How does a binder cover exposed hydrophobic side chains while accommodating the charges beside them? This site on an archaeal DUF91 domain-containing protein poses that problem, with tyrosine, isoleucine and tryptophan lying among arginine, lysine and glutamate.

The target sequence is: MNREKELLYRFIATKRIRGKWMREVPINRLNGKDPWENCLGFRIDAVCIALDGTLWLIEVKRELTRELLGQILTDSYLVHSKHRKAVIVDEVDQQMEEIFRHFDIEVFEV

The binder is a nanobody that starts as: QVQLVESGGGLVQPGGSLRLSCAASGFTLGNYLNYWVRQAPGKGPEWLSHMDPGTNETKYTDSVKGRFTISRDNAKNTLYLQMNSLKPDDTAVYYCVALDPDTLDFPYWGQGTQVTVSS

In silico complex, binder last:
């Protein structure tokens, strides 16, 4: 099992966010469009429709990076419905964590 | 029909040992990812260890590596966590979890077993 999939499954096992989980979700599907319609073709690593109805957009990486920040903010900009943002990581740099939290992105270390 | 039941928790002094059990019914543990997770008072839940289906490879979080050992008895359909050199910081409710690696449809969770490490 690859590392990002392993991190995602560790997080699901903790029950911190309970709900319906899906992997590799095309953004168009979240907006009620066909995946092939004219958009950037982006897919989100994971999505959860939580038991309380909250839609979670989640990207998974080993560490917090500028690329990861760009990915989750782009996902969030393109998704039309109300949602929350999170990243799941192996290692947390405290300074980077503060930056992610500034943009209202939850950071989960697993 | 599907059930996970943890047992073996209790009160133990620092430096002591406990063996937790997780009996599964309604499905075969060896076909799933098997996890131990704990939740200490006032803290978020923490992944401790897992065992892969098929290969039976194991992994541990750094704080328990060398002290805790995950194992499975397939004939009894039971997962174990041997906990040695226990510390007060290990005080928590311990849960076993089984997760289908392909579907994500559900992890199965038990009700948990309390471990208290105290003088």
């Amino acid at each position: 099992m690859n590392r990002e999939k392993e991190l995602l499954y560790r997080f699901i096992a903790t029950k911190r966010i309970r709900g319906k989980w899906m992997r590799e979700v095309p953004i168009n599907r979240l907006n009620g469009k066909d995946p092939w319609e004219n958009c950037l073709g982006f897919r989100i690593d994971a999505v959860c429709i939580a038991l309380d109805g909250t839609l979670w957009l989640i990207e998974v990486k080993r560490e917090l990076t500028r690329e990861l920040l760009g990915q989750i903010l782009t996902d969030s900009y393109l998704v039309h419905s109300k949602h929350r943002k999170a990243v799941i990581v192996d290692e947390v740099d405290q300074q980077m964590e503060e930056i992610f939290r500034h943009f209202d992105i939850e950071v989960f270390e697993v | 029909q599907v059930q996970l039941v943890e047992s073996g928790g209790g009160l133990v002094q620092p430096g002591g040992s406990l063996r937790l059990s997780c009996a599964a019914s309604g499905f075969t543990l060896g076909n799933y990812l098997n996890y131990w997770v704990r939740q200490a008072p006032g803290k978020g839940p923490e992944w401790l260890s897992h065992m892969d289906p098929g290969t039976n490879e194991t992994k541990y979080t750094d704080s328990v590596k060398g002290r805790f050992t995950i194992s499975r008895d397939n004939a009894k359909n039971t997962l174990y966590l041997q906990m040695n050199s226990l510390k007060p910081d290990d005080t928590a409710v311990y849960y076993c979890v089984a997760l289908d690696p392909d579907t994500l449809d559900f992890p199965y969770w038990g009700q948990g077993t309390q471990v208290t490490v105290s003088s």

Residues are numbered sequentially along each chain, not by an antibody convention. All structures here are computer models, and every effect on binding is predicted from them rather than measured. Each variant mutates the binder and is compared with the baseline, the best design so far.

What does P107->D do in CDR3? It is predicted to impair binding severely. The proline only grazes the target's I12, and the variant has no reliable pose. A plausible reason is that a carboxylate beside isoleucine gives up water without gaining a partner.

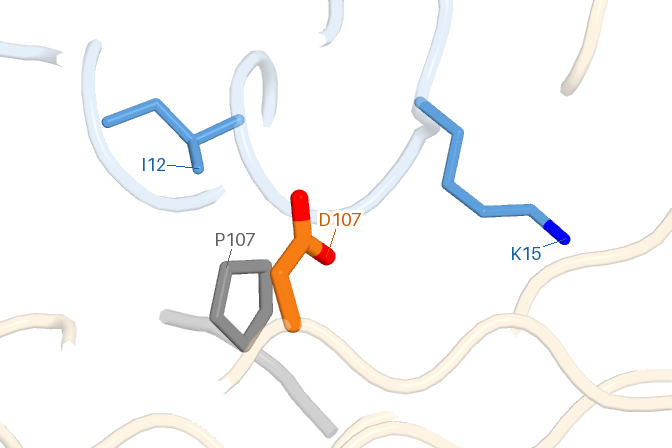
P107->D laid onto the earlier pose, with the old side chain gray, the new one orange, and target residues I12 and K15 blue. These views use one predicted model apiece and draw its polar contacts as dashes; a bond that most other predictions lack is treated as absent in the text.

How about alanine there, P107->A, together with V97->R in CDR3? The calculation disfavors the pair. In the baseline, V97 rests against the target's A13, while the variant cannot be placed with confidence. A long, charged arginine may suit that small nonpolar contact poorly, though either mutation could be responsible.

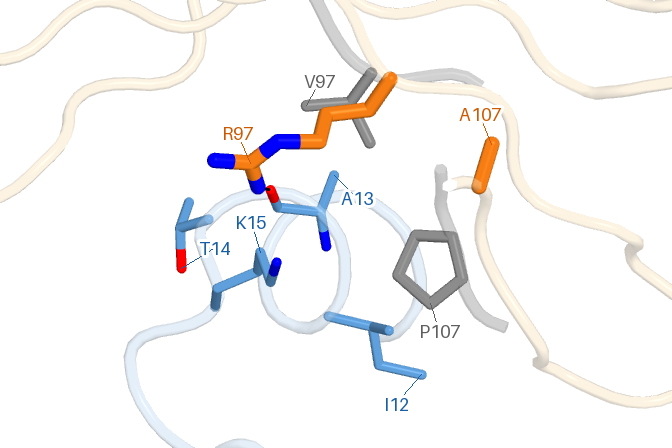
V97->R and P107->A, with target residues I12, A13, T14 and K15.

What follows from P101->L, also in CDR3? This variant is predicted to bind far more weakly. P101 makes a backbone hydrogen bond with the target's Y9, and no dependable arrangement emerges with leucine. The larger side chain may not fit beside the tyrosine.

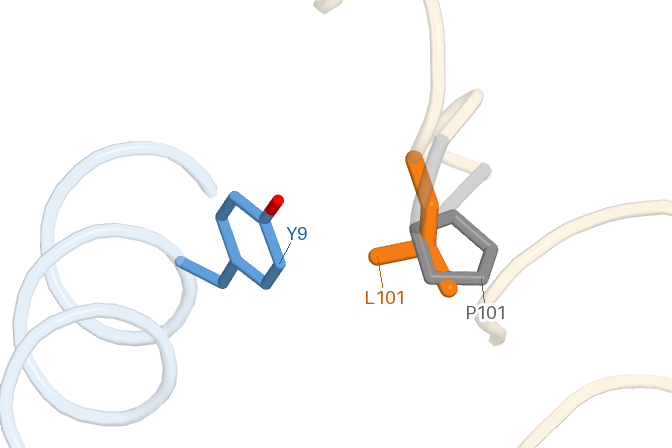
P101->L, shown with the target's Y9.

Does the answer change when P101->L is joined by H50->K in CDR2? Again the complex is predicted to be greatly destabilized. H50 lightly brushes the target's E6 and R10, so a lysine could meet both attraction and repulsion. With no trustworthy pose, and leucine already damaging alone, the lysine's effect is unknown.

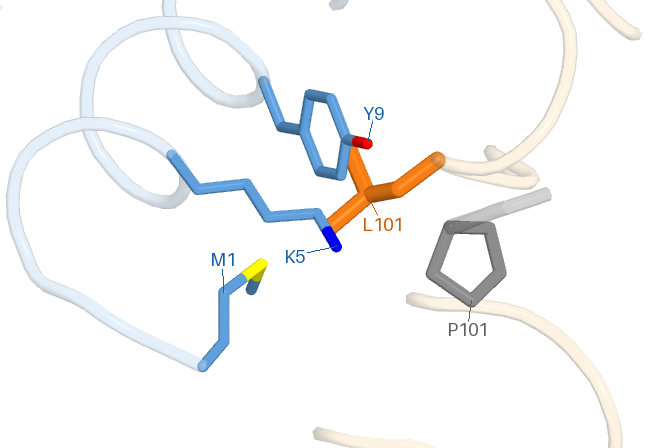
P101->L laid onto the earlier pose, with target residues M1, K5 and Y9.

What happens when D52->L makes a CDR2 acid hydrophobic? The calculation strongly disfavors it. D52 makes only marginal contact with the target's M1, and the variant has no convincing pose. So slight a contact does not explain the loss, but the carboxylate may support the loop or suit the polar backbone at the start of the target chain.

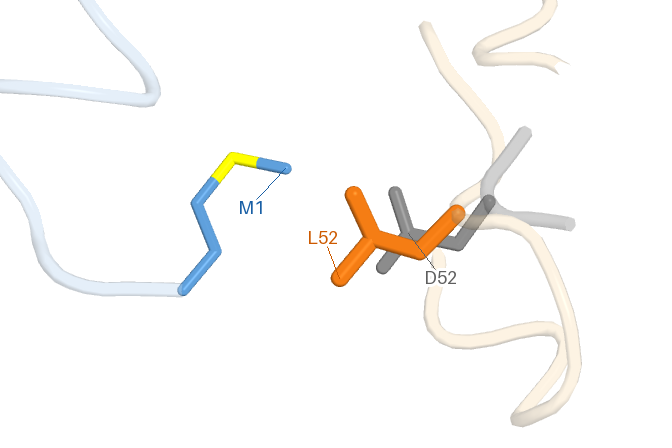
D52->L, shown with the target's M1.

How does CDR1 respond to L33->M with Y35->G? Binding is predicted to be much weaker. L33 lies against the target's M1 and Y9, and Y35 covers its Y9, R10 and A13. The variant's placement is uncertain, but glycine removes a whole ring and probably leaves a gap. The methionine's share cannot be separated.

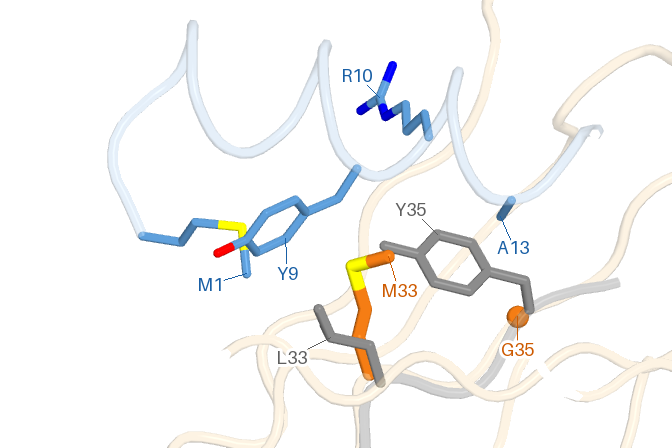
L33->M and Y35->G, with target residues M1, Y9, R10 and A13.

What about D52->S in CDR2 with L104->F in CDR3? Together they are predicted to destabilize the complex markedly. L104 nestles among the target's Y9, I12, W21 and R23, where helix meets strand. No reliable pose shows what replaces this: phenylalanine may crowd the pocket, losing the acid at 52 may hurt, or both.

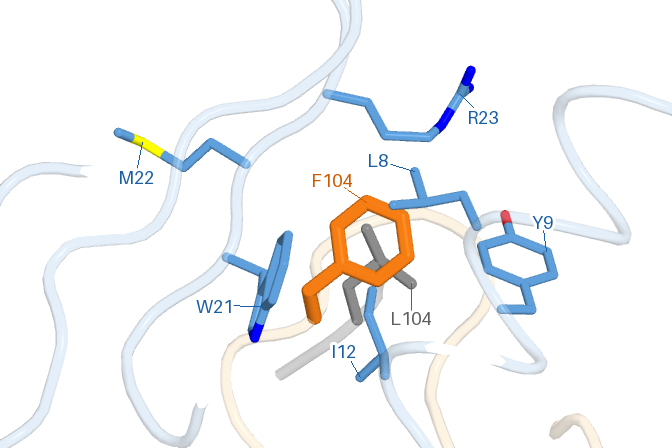
L104->F, with target residues L8, Y9, I12, W21, M22 and R23.

And D52->E in CDR2 combined with P107->V in CDR3? This pair is predicted to improve binding, and both mutations enter the baseline. Like their predecessors, E52 just reaches the target's M1 and V107 skims its I12, so the contacts do not explain the gain. Glutamate keeps the charge with a longer reach, while valine stays nonpolar and restores a backbone NH. Either could help.

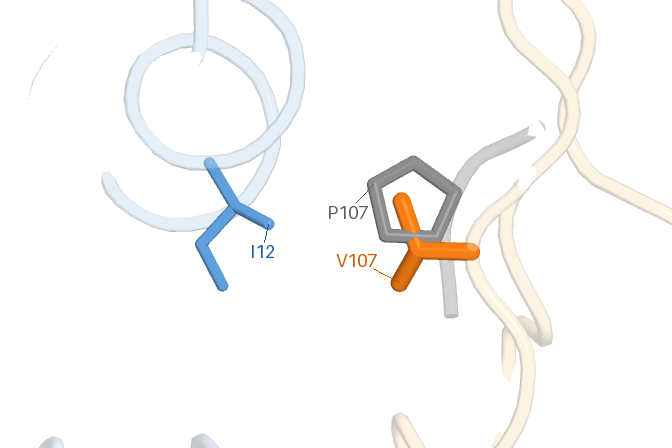
P107->V, shown with the target's I12.

What comes of two smaller side chains, Y35->L in CDR1 and L104->V in CDR3? Predicted binding is about unchanged, and neither is kept. Y35 now only brushes the target's Y9 and R10, whereas L35 settles against its A13. V104 retains the leucine's target partners, Y9, I12, W21 and R23, and adds M22. Both positions seem to tolerate a branched hydrophobic residue, unless opposite effects cancel.

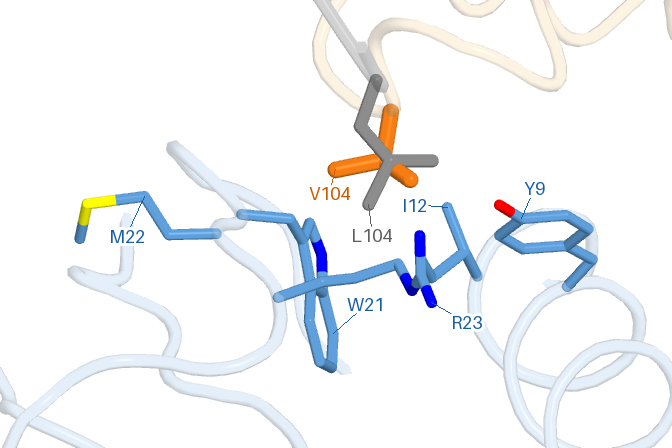
L104->V, with target residues Y9, I12, W21, M22 and R23.

What if the acid moves one step along CDR2, through E52->S and P53->E? The variant is heavily disfavored by the calculation. E52 sits at the edge of the target's M1, P53 has no lasting target contact, and the new pose is unresolved. The acid's exact location may matter, or the proline may shape the loop.

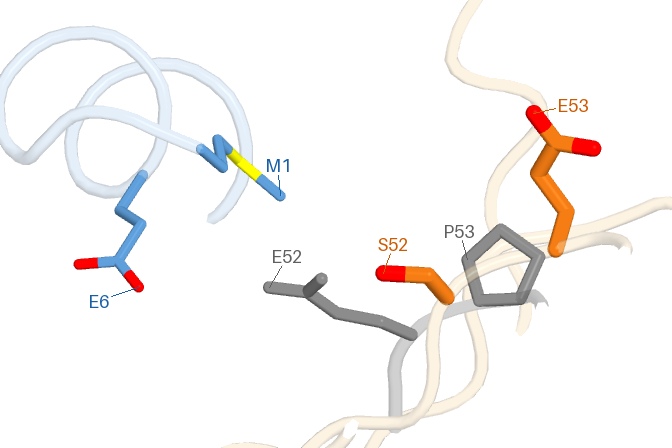
E52->S and P53->E, with target residues M1 and E6.

How do K59->W in CDR2 and L104->D in CDR3 fare? They are predicted to impair binding greatly. K59 forms a salt bridge with the target's E6, although it also lies near the like-charged target residue R3. Tryptophan cannot keep that bridge, and aspartate brings charge to the largely hydrophobic pocket that L104 fills. Both are plausible costs, with no credible pose to distinguish them.

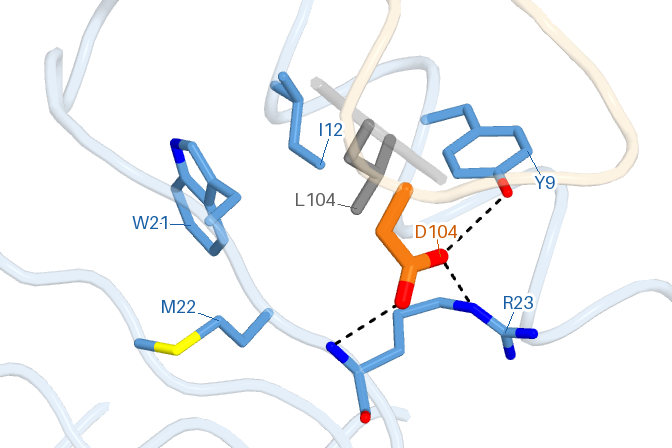
L104->D, with target residues Y9, I12, W21, M22 and R23.

What results from adding an acid in CDR2, N56->D, while removing one in CDR3, D105->S? The variant is predicted to bind more tightly and becomes the baseline. Position 56 has no persistent target contact before or after. D105 has a salt bridge to the target's K20, which serine gives up without a replacement. The contacts leave the gain unexplained, but that bridge appears dispensable here.

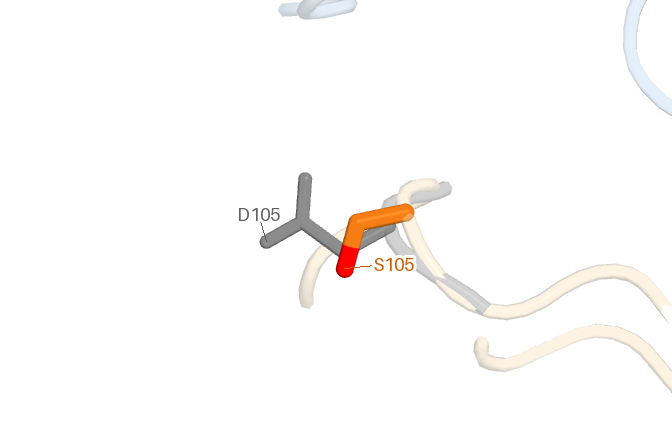
D105->S, with the old binder laid onto the new pose and no target residue close enough to draw.

What do acids do at other positions, with L33->D in CDR1 and L99->E in CDR3? A large destabilization of the complex is predicted. L33 meets the target's M1 and Y9, and L99 now lies across its Y9, I12 and A13. The variant finds no well-defined pose, probably because carboxylates are poor substitutes for leucines on this mostly nonpolar surface.

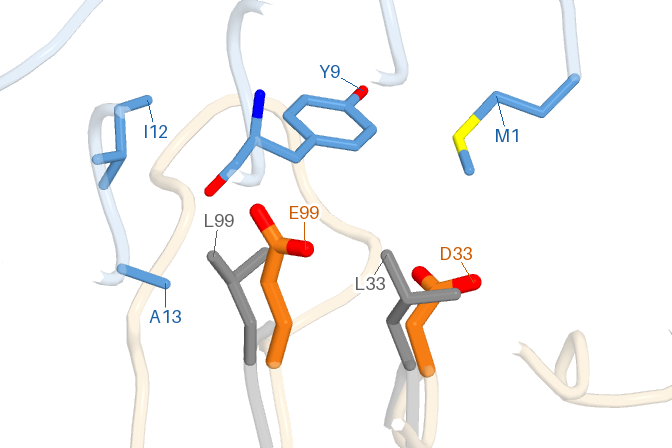
L33->D and L99->E laid onto the earlier pose, with target residues M1, Y9, I12 and A13.

How does P101->T perform on its own in CDR3? It is favored by the calculation and joins the baseline. Threonine leans on the target's Y9, as proline does just before the change. Elsewhere, the binder's V107 gains packing against the target's I12, while the binder's L99 loses contact with target residues I12 and A13. Threonine may be compact enough to fit where leucine seemingly cannot, while letting the loop settle differently.

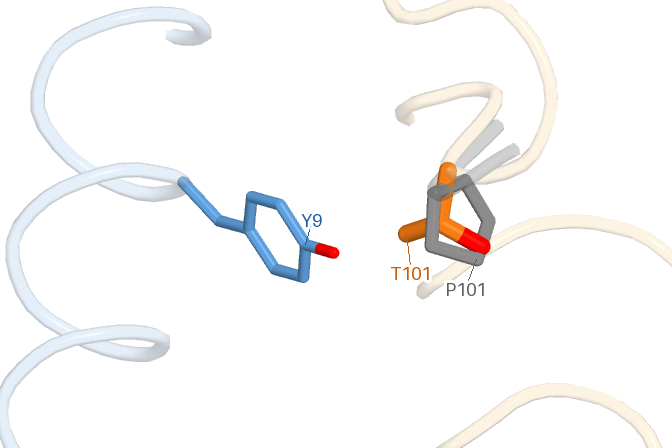
P101->T, shown with the target's Y9.

What if CDR3 shrinks at one position and grows at another, with T101->A and L104->Y? Far weaker binding is predicted. Alanine offers the target's Y9 less surface than threonine, and tyrosine must enter the leucine's space among target residues Y9, I12, W21 and R23. The pose is uncertain, but the result echoes the phenylalanine variant and hints that rings are too bulky at 104, although neither is tested alone.

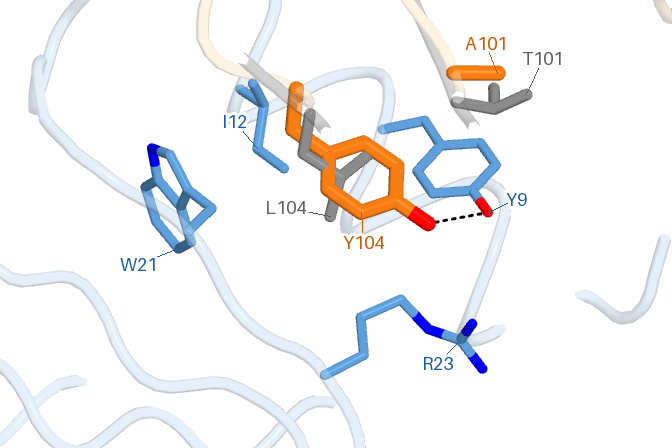
T101->A and L104->Y, with target residues Y9, I12, W21 and R23.

What is the effect of L33->I with Y35->R in CDR1? The calculation disfavors them by a wide margin. In the baseline, L33 contacts the target's M1 and Y9, and Y35 lies against its R10. No firm pose is found for the variant. Arginine could repel that target arginine, and isoleucine's earlier branch could disturb the packing.

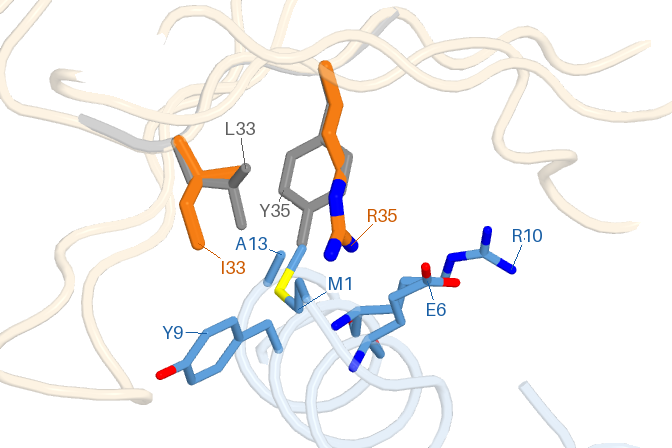
L33->I and Y35->R laid onto the earlier pose, with target residues M1, E6, Y9, R10 and A13.

And the opposite charge, Y35->D, with the same L33->I? This too is predicted to impair binding severely. Aspartate might in principle pair with the target's R10, but it lacks the tyrosine's packing surface, and no reliable pose results. Position 35 may need nonpolar bulk more than either charge, or the shared isoleucine may account for both losses.

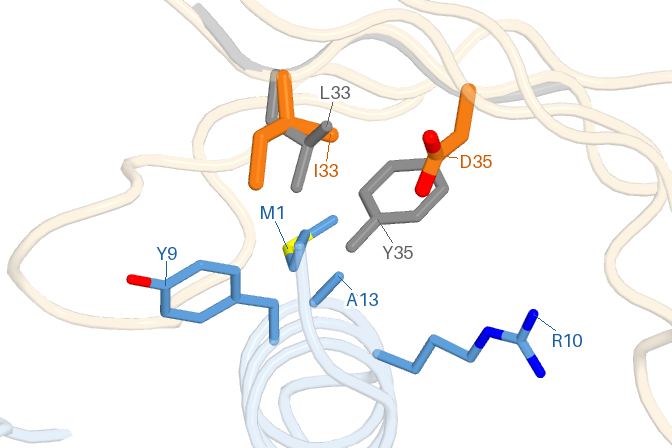
L33->I and Y35->D laid onto the earlier pose, with target residues M1, Y9, R10 and A13.

The best design overall carries D52->E, N56->D, P101->T, D105->S and P107->V, and is predicted to bind far more tightly than the start, with a confidently modelled interface.

Its sequence is: QVQLVESGGGLVQPGGSLRLSCAASGFTLGNYLNYWVRQAPGKGPEWLSHMEPGTDETKYTDSVKGRFTISRDNAKNTLYLQMNSLKPDDTAVYYCVALDTDTLSFVYWGQGTQVTVSS

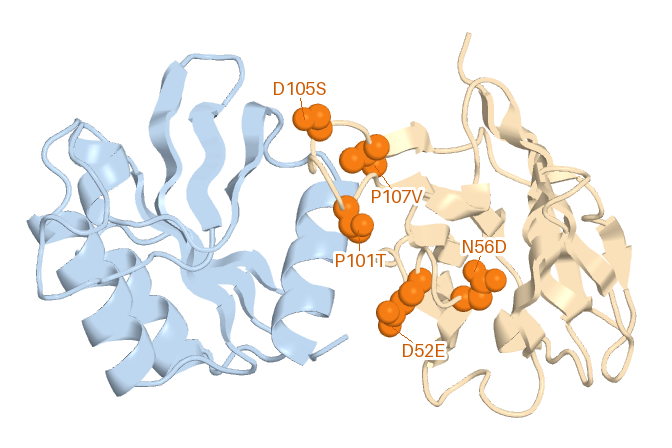
The whole final complex, with the target pale blue, the binder pale orange, and side chains that differ from the start as orange spheres.

What, then, does this target want from a binder? The predictions favor a mostly nonpolar face over its helix. The binder's L33, L99 and T101 gather around the target's Y9, and L104 fills the pocket formed by target residues Y9, I12, W21 and R23. V107 covers the target's I12, A13 and K15, with a backbone hydrogen bond to that lysine. The binder's Y35 and framework W47 lie against the target's R10, while framework W109 hydrogen bonds to the backbone of its A13.

Charge is favored at particular places in CDR2. In the final model, E52 hydrogen bonds to the backbone of the target's M1, and K59 pairs with its E6, with the binder's H50 packed against both target residues. Every variant lacking an acid at 52 is strongly disfavored, whereas the salt bridge from 105 need not be kept.

The calculations thus favor threonine over proline or leucine at 101, a branched aliphatic side chain at 104, a compact nonpolar one at 107, and uncharged bulk at 33, 35 and 99. They argue directly against aspartate at 107. Less certainly, because those mutations come in pairs, they argue against charges at 33, 35, 97, 99 and 104, glycine at 35, and aromatic rings at 104.